User: A tyrosine in a loop marks one side of the binding site on translation initiation factor IF-1 from the Terrabacteria group. I want to know what a helical minibinder needs there.

Target: MPRKARYREREKEGEGKKKETIEADGTIIKALPNAMFRVRLDTGHEVLAHISGKMRVYYIRILLGDRVRVELSPYDLTRGRITYRYK

Starting binder: MSEEEEIEELVELIAKVKGKGGPMTMKAAKRIARIFVMSGRQAKKMGLTEEQGLKFFEEVAKMVYKDFPKKYKEELPVKIEIAKEYFKKILKQ

Structure prediction before any mutation:
């Protein structure tokens, strides 16, 4: 299946670029257009976050007040990526 | 003080401490210094309080422990404590 092998290589390349990310938990405080959200992190600051492509593919619904896990760069604390919704 | 000067200063502070798990390469020391200097400057730019900044520092430190080779396991705690004091210095500037 040559098409499957190329697909995995693209995903592996994207995954290999995830080094130097921090993970922080937070609460959704505002929903914004284009699957963007304002999240208050447990560190005490707010970030603008988008949902991950995987969560979008799996139709994960994010609502005000939801607890989420956010990935951030230590070099940009203003933006993050939502990667998980807690129950 | 420029971010490069801060990075080099932190490298020098880290280099003064002898590790028990073996000598850390200059590349690894610079990576640690860059991570904590740059994250500290971000925390200052956002106006984080010392409490908020230290909570953020803890998450950055967890990343460093997770991402760095196990051979640095014994010397990382001491070097991260040095980086913590430097991070607090940046935040107060």
């Amino acid at each position: 299946m040559p098409r499957k092998a190329r697909y995995r290589e693209r995903e592996k390349e994207g995954e290999g670029k995830k080094k130097e990310t921090i993970e922080a938990d937070g609460t959704i405080i505002k929903a914004l257009p284009n699957a963007m959200f304002r999240v208050r992190l447990d560190t005490g600051h707010e970030v603008l976050a988008h949902i991950s492509g995987k969560m979008r593919v799996y139709y994960i619904r994010i609502l005000l007040g939801d607890r989420v896990r956010v990935e951030l760069s230590p070099y940009d604390l203003t933006r993050g990526r939502i990667t998980y919704r807690y129950k | 003080m420029s971010e490069e000067e801060e990075i080099e200063e932190l490298v020098e502070l880290i280099a003064k401490v002898k590790g028990k798990g073996g000598p850390m390469t200059m590349k690894a020391a610079k990576r640690i210094a860059r991570i904590f200097v740059m994250s500290g400057r971000q925390a200052k730019k956002m106006g984080l309080t010392e409490e908020q900044g230290l909570k953020f520092f803890e998450e950055v430190a967890k990343m460093v422990y997770k991402d760095f080779p196990k051979k640095y396991k014994e010397e990382l705690p001491v070097k991260i404590e040095i980086a913590k004091e430097y991070f607090k210095k940046i935040l107060k500037q």

Reply: Every structure and effect here is computed, and none is confirmed by experiment. Each candidate carries mutations in the binder and is compared with the template, meaning the best design so far.

User: In helix 3, binder Gln52 hydrogen-bonds to the backbone of target Gly44, and binder Lys55 rests on target Thr43. Does Q52E with K55E gain or lose affinity?

Reply: It loses a great deal of predicted affinity, and no reliable complex emerges. The added negative charges may be repelled near target Asp42.

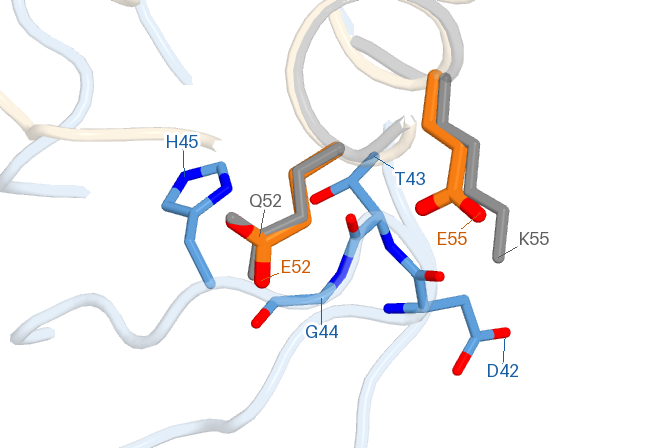
Q52E and K55E are overlaid on the template's pose near target Asp42, Thr43, Gly44 and His45, with old side chains gray, new ones orange and target residues blue. Each close-up shows one of several predicted models, with close polar atoms joined by dashes; the discussion ignores those that don't recur across predictions.

User: Binder Met46, in helix 2, touches target His45, Leu77 and Thr78, while binder Asp67 hydrogen-bonds to the target's Glu20 backbone. How do M46E and D67I affect binding?

Reply: Very negatively, the prediction suggests. The pose is uncertain, but putting a charge against leucine and removing a hydrogen-bonding group could both be costly.

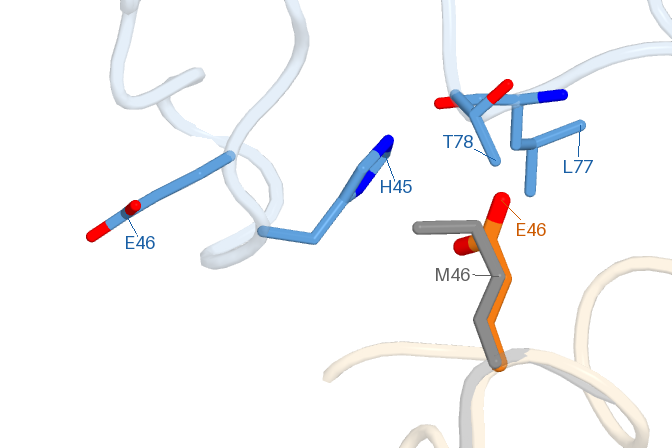
M46E is overlaid on the template's pose beside target His45, Leu77 and Thr78.

User: Q52S changes the binder's link to target Gly44, and E59F replaces a helix 3 glutamate that grazes target Ile22, Glu23 and Thr43. Is this a predicted improvement?

Reply: No, a large step backward. With no dependable pose, contacts cannot explain it, though serine may be too short to keep the hydrogen bond.

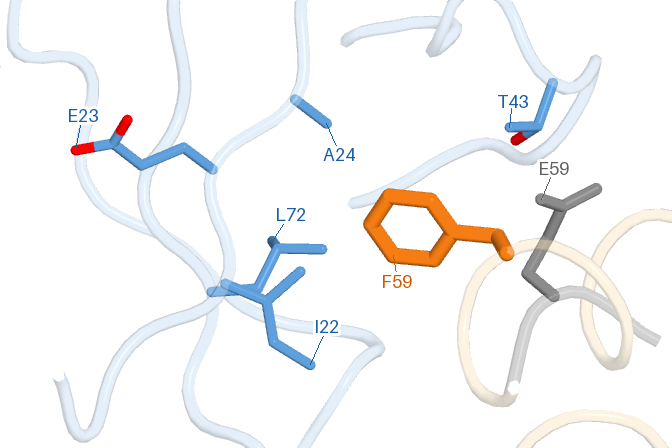
E59F is shown with target Ile22, Glu23, Ala24 and Thr43.

User: Binder Met38, in helix 2, lies against target Tyr75, and binder Lys66 skims target Glu23. Tell me whether M38F with K66H gains or loses affinity.

Reply: It is predicted to lose heavily, and its placement is unresolved. A rigid ring may fit against the tyrosine less easily than flexible methionine.

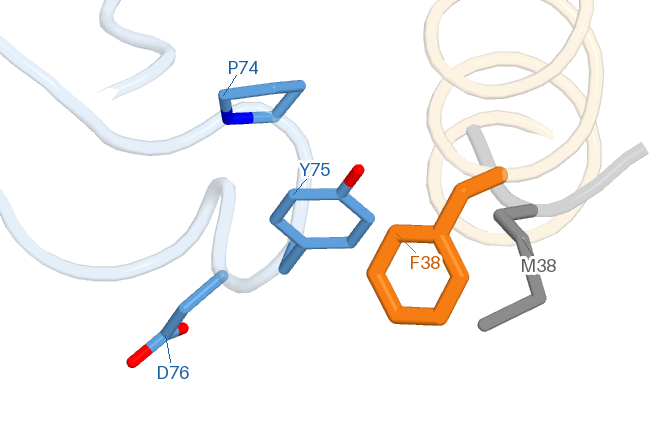
M38F appears beside target Pro74, Tyr75 and Asp76.

User: M38V alters that same tyrosine contact, while M63D replaces a helix 3 methionine spanning target Glu20, Thr21, Ile22 and Pro74. What is the impact?

Reply: Strongly negative for modelled binding, with no convincing pose. Aspartate probably covers the nonpolar surface poorly and brings like charge toward target Glu20, though valine may also contribute.

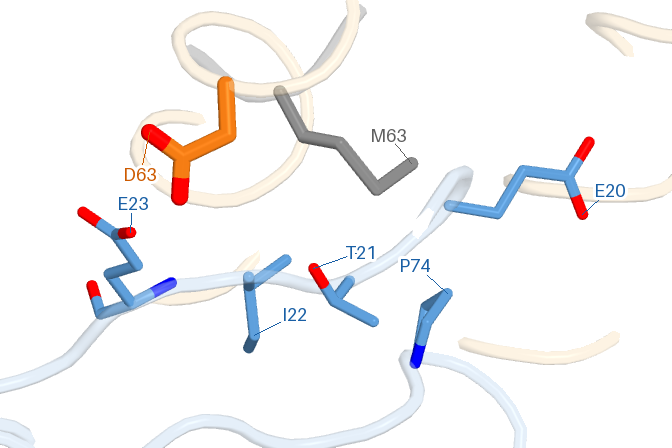
M63D is overlaid on the template's pose near target Glu20, Thr21, Ile22 and Pro74.

User: Binder Gln42, in helix 2, meets target Tyr75, Asp76 and Leu77, hydrogen-bonding to the leucine's backbone. Binder Phe56, in helix 3, touches target Ile22 and Leu77. Do Q42I and F56W improve on the template?

Reply: No, a predicted step backward. The geometry is unclear, but branched isoleucine or bulky tryptophan might crowd target Leu77.

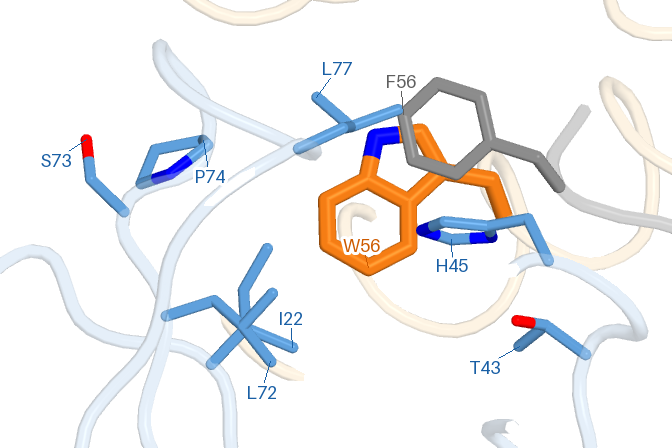
F56W is shown among target Ile22, Thr43, His45 and Leu77.

User: Binder Arg31, in helix 2, forms a salt bridge with target Glu20, and binder Glu59 only brushes the target. Does R31K with E59L gain or lose affinity?

Reply: It gains substantially in predicted affinity and becomes the template. Lysine keeps the salt bridge, while leucine settles against target Ile22 and Ala24. Covering that nonpolar strand patch is the likelier cause, although neither mutation is tested alone.

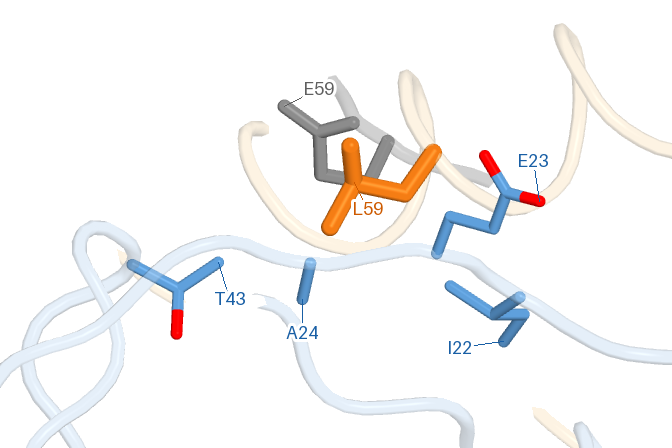
E59L appears with target Ile22, Glu23, Ala24 and Thr43.

User: How would you describe the impact of M46L, at the methionine touching target His45, Leu77 and Thr78, together with K55R, beside target Thr43?

Reply: Most likely negligible for predicted binding, so the template stays. Leucine retains only target Leu77, arginine still meets target Thr43, and binder Gln52 sits less snugly against target Gly44. Preserving hydrophobicity and charge may be enough.

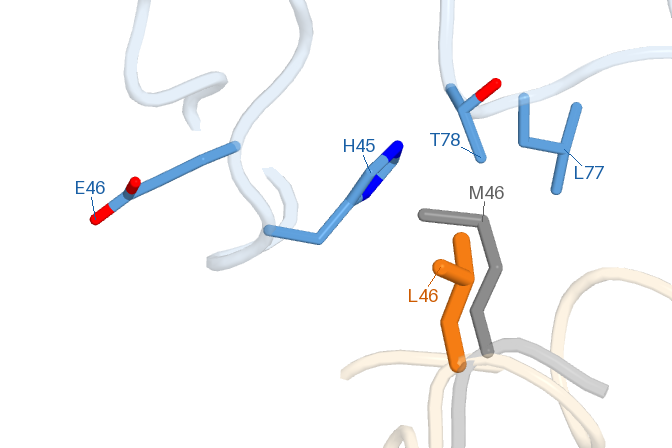
M46L is shown near target His45, Leu77 and Thr78.

User: Q42L removes the hydrogen bond to target Leu77, and L59N replaces the leucine covering target Ile22 and Ala24. Is this candidate expected to be better?

Reply: No, far worse, and it has no trustworthy pose. Polar asparagine plausibly suits that nonpolar patch badly, though Q42L could share the blame.

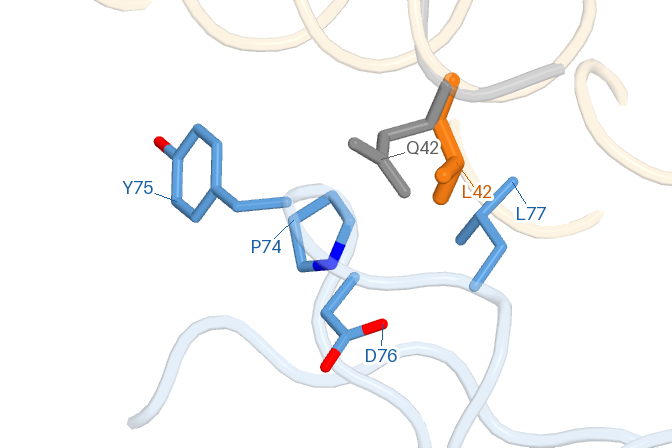
Q42L is overlaid on the template's pose beside target Tyr75, Asp76 and Leu77.

User: Binder Ile35, in helix 2, lightly contacts target Glu20, Pro74 and Tyr75, and binder Lys55 still meets target Thr43. Does affinity rise or fall with I35A and K55E?

Reply: It falls sharply in the prediction, leaving the arrangement uncertain. Both candidates containing K55E fare badly, which fits repulsion from target Asp42 without isolating it.

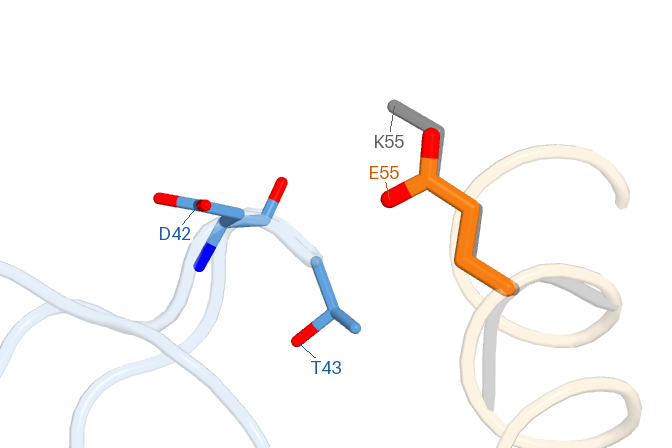
K55E appears next to target Asp42 and Thr43.

User: Binder Phe56 now leans on target Leu77 alone, and binder Ile82, in helix 4, has no consistent target contact. What do F56I and I82V do to binding?

Reply: The predicted effect is positive, and both carry forward. Binder Ile56 reaches target Thr43, His45 and Leu77, while binder Val82 stays out of steady contact. The smaller aliphatic side chain probably fits better, though an indirect effect of I82V remains possible.

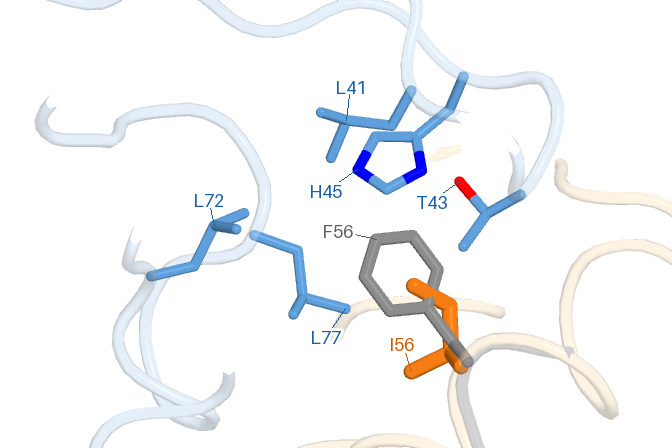
F56I is shown among target Thr43, His45 and Leu77.

User: I56S replaces that isoleucine, and K55Y the lysine against target Thr43. Is the pair predicted to improve on the template?

Reply: No, it is a major setback. Tyrosine contacts target Asp42 and Thr43, but serine hardly reaches target His45, and binder Gln52 loses its hydrogen bond to target Gly44. The lost nonpolar packing may outweigh anything tyrosine adds.

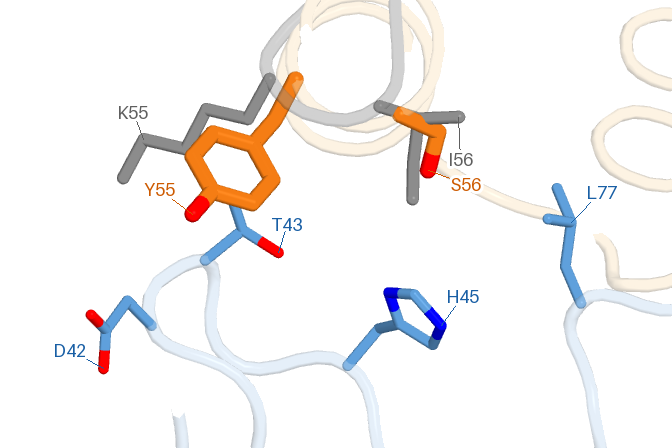
I56S and K55Y appear with target Asp42, Thr43, His45 and Leu77.

User: Binder Gln42 touches target Tyr75 and Leu77, keeping its backbone hydrogen bond, and binder Met46 touches target His45, Leu77 and Thr78. Does Q42A with M46I gain or lose affinity?

Reply: It gains predicted affinity and becomes the template. Alanine keeps the packing without the hydrogen bond, and isoleucine keeps target His45 and Leu77. Binder Ile35 now rests on target Glu20, while binder Val60 leaves target Ile22. Compact side chains may seat helix 2 better, but their contributions cannot be separated.

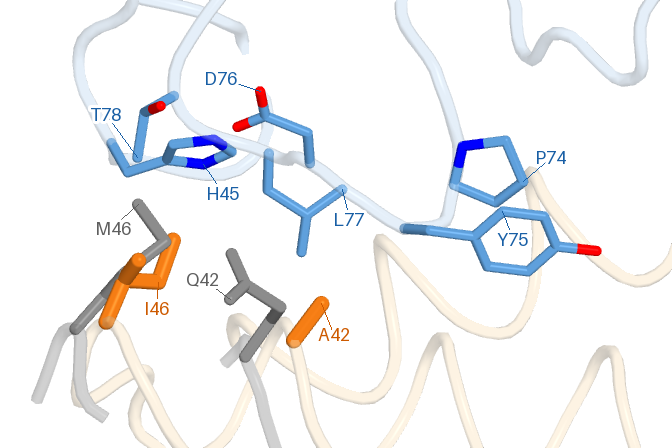
Q42A and M46I are shown with target His45, Tyr75, Leu77 and Thr78.

User: What is the impact of M38I, facing target Tyr75, with L59W, over target Ile22 and Ala24?

Reply: Strongly negative for computed binding. Isoleucine keeps the tyrosine contact, and tryptophan additionally reaches target Leu41, Asp42 and Thr43. Binder Val60 regains target Ile22, but binder Ala42 loses target Tyr75, and binder Gln52 shifts its hydrogen bond from target Gly44 to Thr43. The large ring may push the binder out of register.

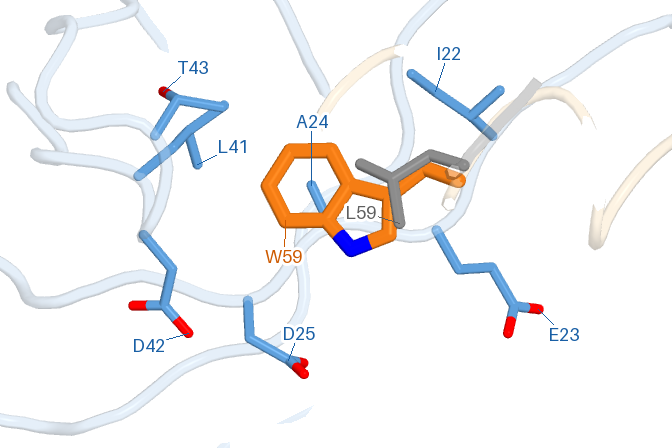
L59W appears among target Ile22, Ala24, Leu41, Asp42 and Thr43.

User: Binder Leu48, in a loop, lies against target His45, and binder Gln52 bonds to target Gly44. Are L48T and Q52L a predicted improvement?

Reply: No, a step backward. Threonine makes no lasting target contact, and the new leucine touches target Thr43 but cannot replace the hydrogen bond. Either loss could loosen this edge.

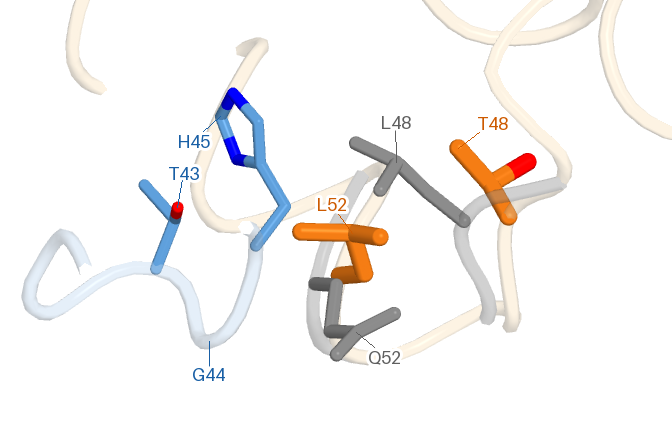
Q52L and L48T are shown beside target Thr43, Gly44 and His45.

User: Binder Ile35 meets target Glu20, and binder Ala42 meets target Tyr75 and Leu77. Tell me whether I35H with A42Y gains or loses affinity.

Reply: It is expected to lose a great deal. No credible pose is available to explain why, but tyrosine may be too large for the space alanine occupies.

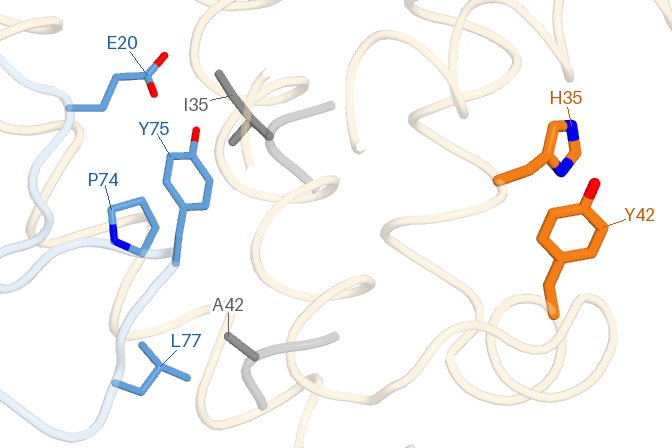
A42Y and I35H are overlaid on the template's pose near target Glu20, Pro74, Tyr75 and Leu77.

User: Which design is best overall?

Reply: The one carrying R31K, Q42A, M46I, F56I, E59L and I82V. It is predicted to bind far better than the start, with a confidently modelled interface.

Final binder: MSEEEEIEELVELIAKVKGKGGPMTMKAAKKIARIFVMSGRAAKKIGLTEEQGLKIFELVAKMVYKDFPKKYKEELPVKIEVAKEYFKKILKQ

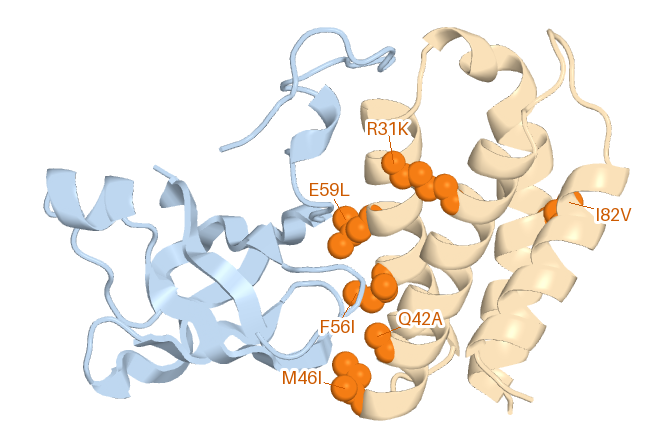
The whole final complex shows the target in pale blue, the binder in pale orange and side chains that differ from the start as orange spheres.

User: What does this target want from a binder?

Reply: The predictions favor a nonpolar face of small and medium side chains. On the binder's helix 2, Ile35 meets target Glu20, Met38 and Ser39 meet target Tyr75 and Pro74, and compact Ala42 and Ile46 flank target Leu77. Binder Leu48 covers target His45. On the binder's helix 3, Ile56 fits against target Thr43 and Leu77, Leu59 covers target Ile22 and Ala24, and flexible Met63 spans target Ile22 and Pro74.

At the polar edge, they favor binder Gln52 and Lys55, which donate hydrogen bonds to the backbones of target Gly44 and Asp42. They disfavor acids at binder positions 46, 52, 55 and 63, small polar residues at 56 and 59, and large rings at 42, 56 and 59. Because the mutations come in pairs, each of these preferences remains an inference.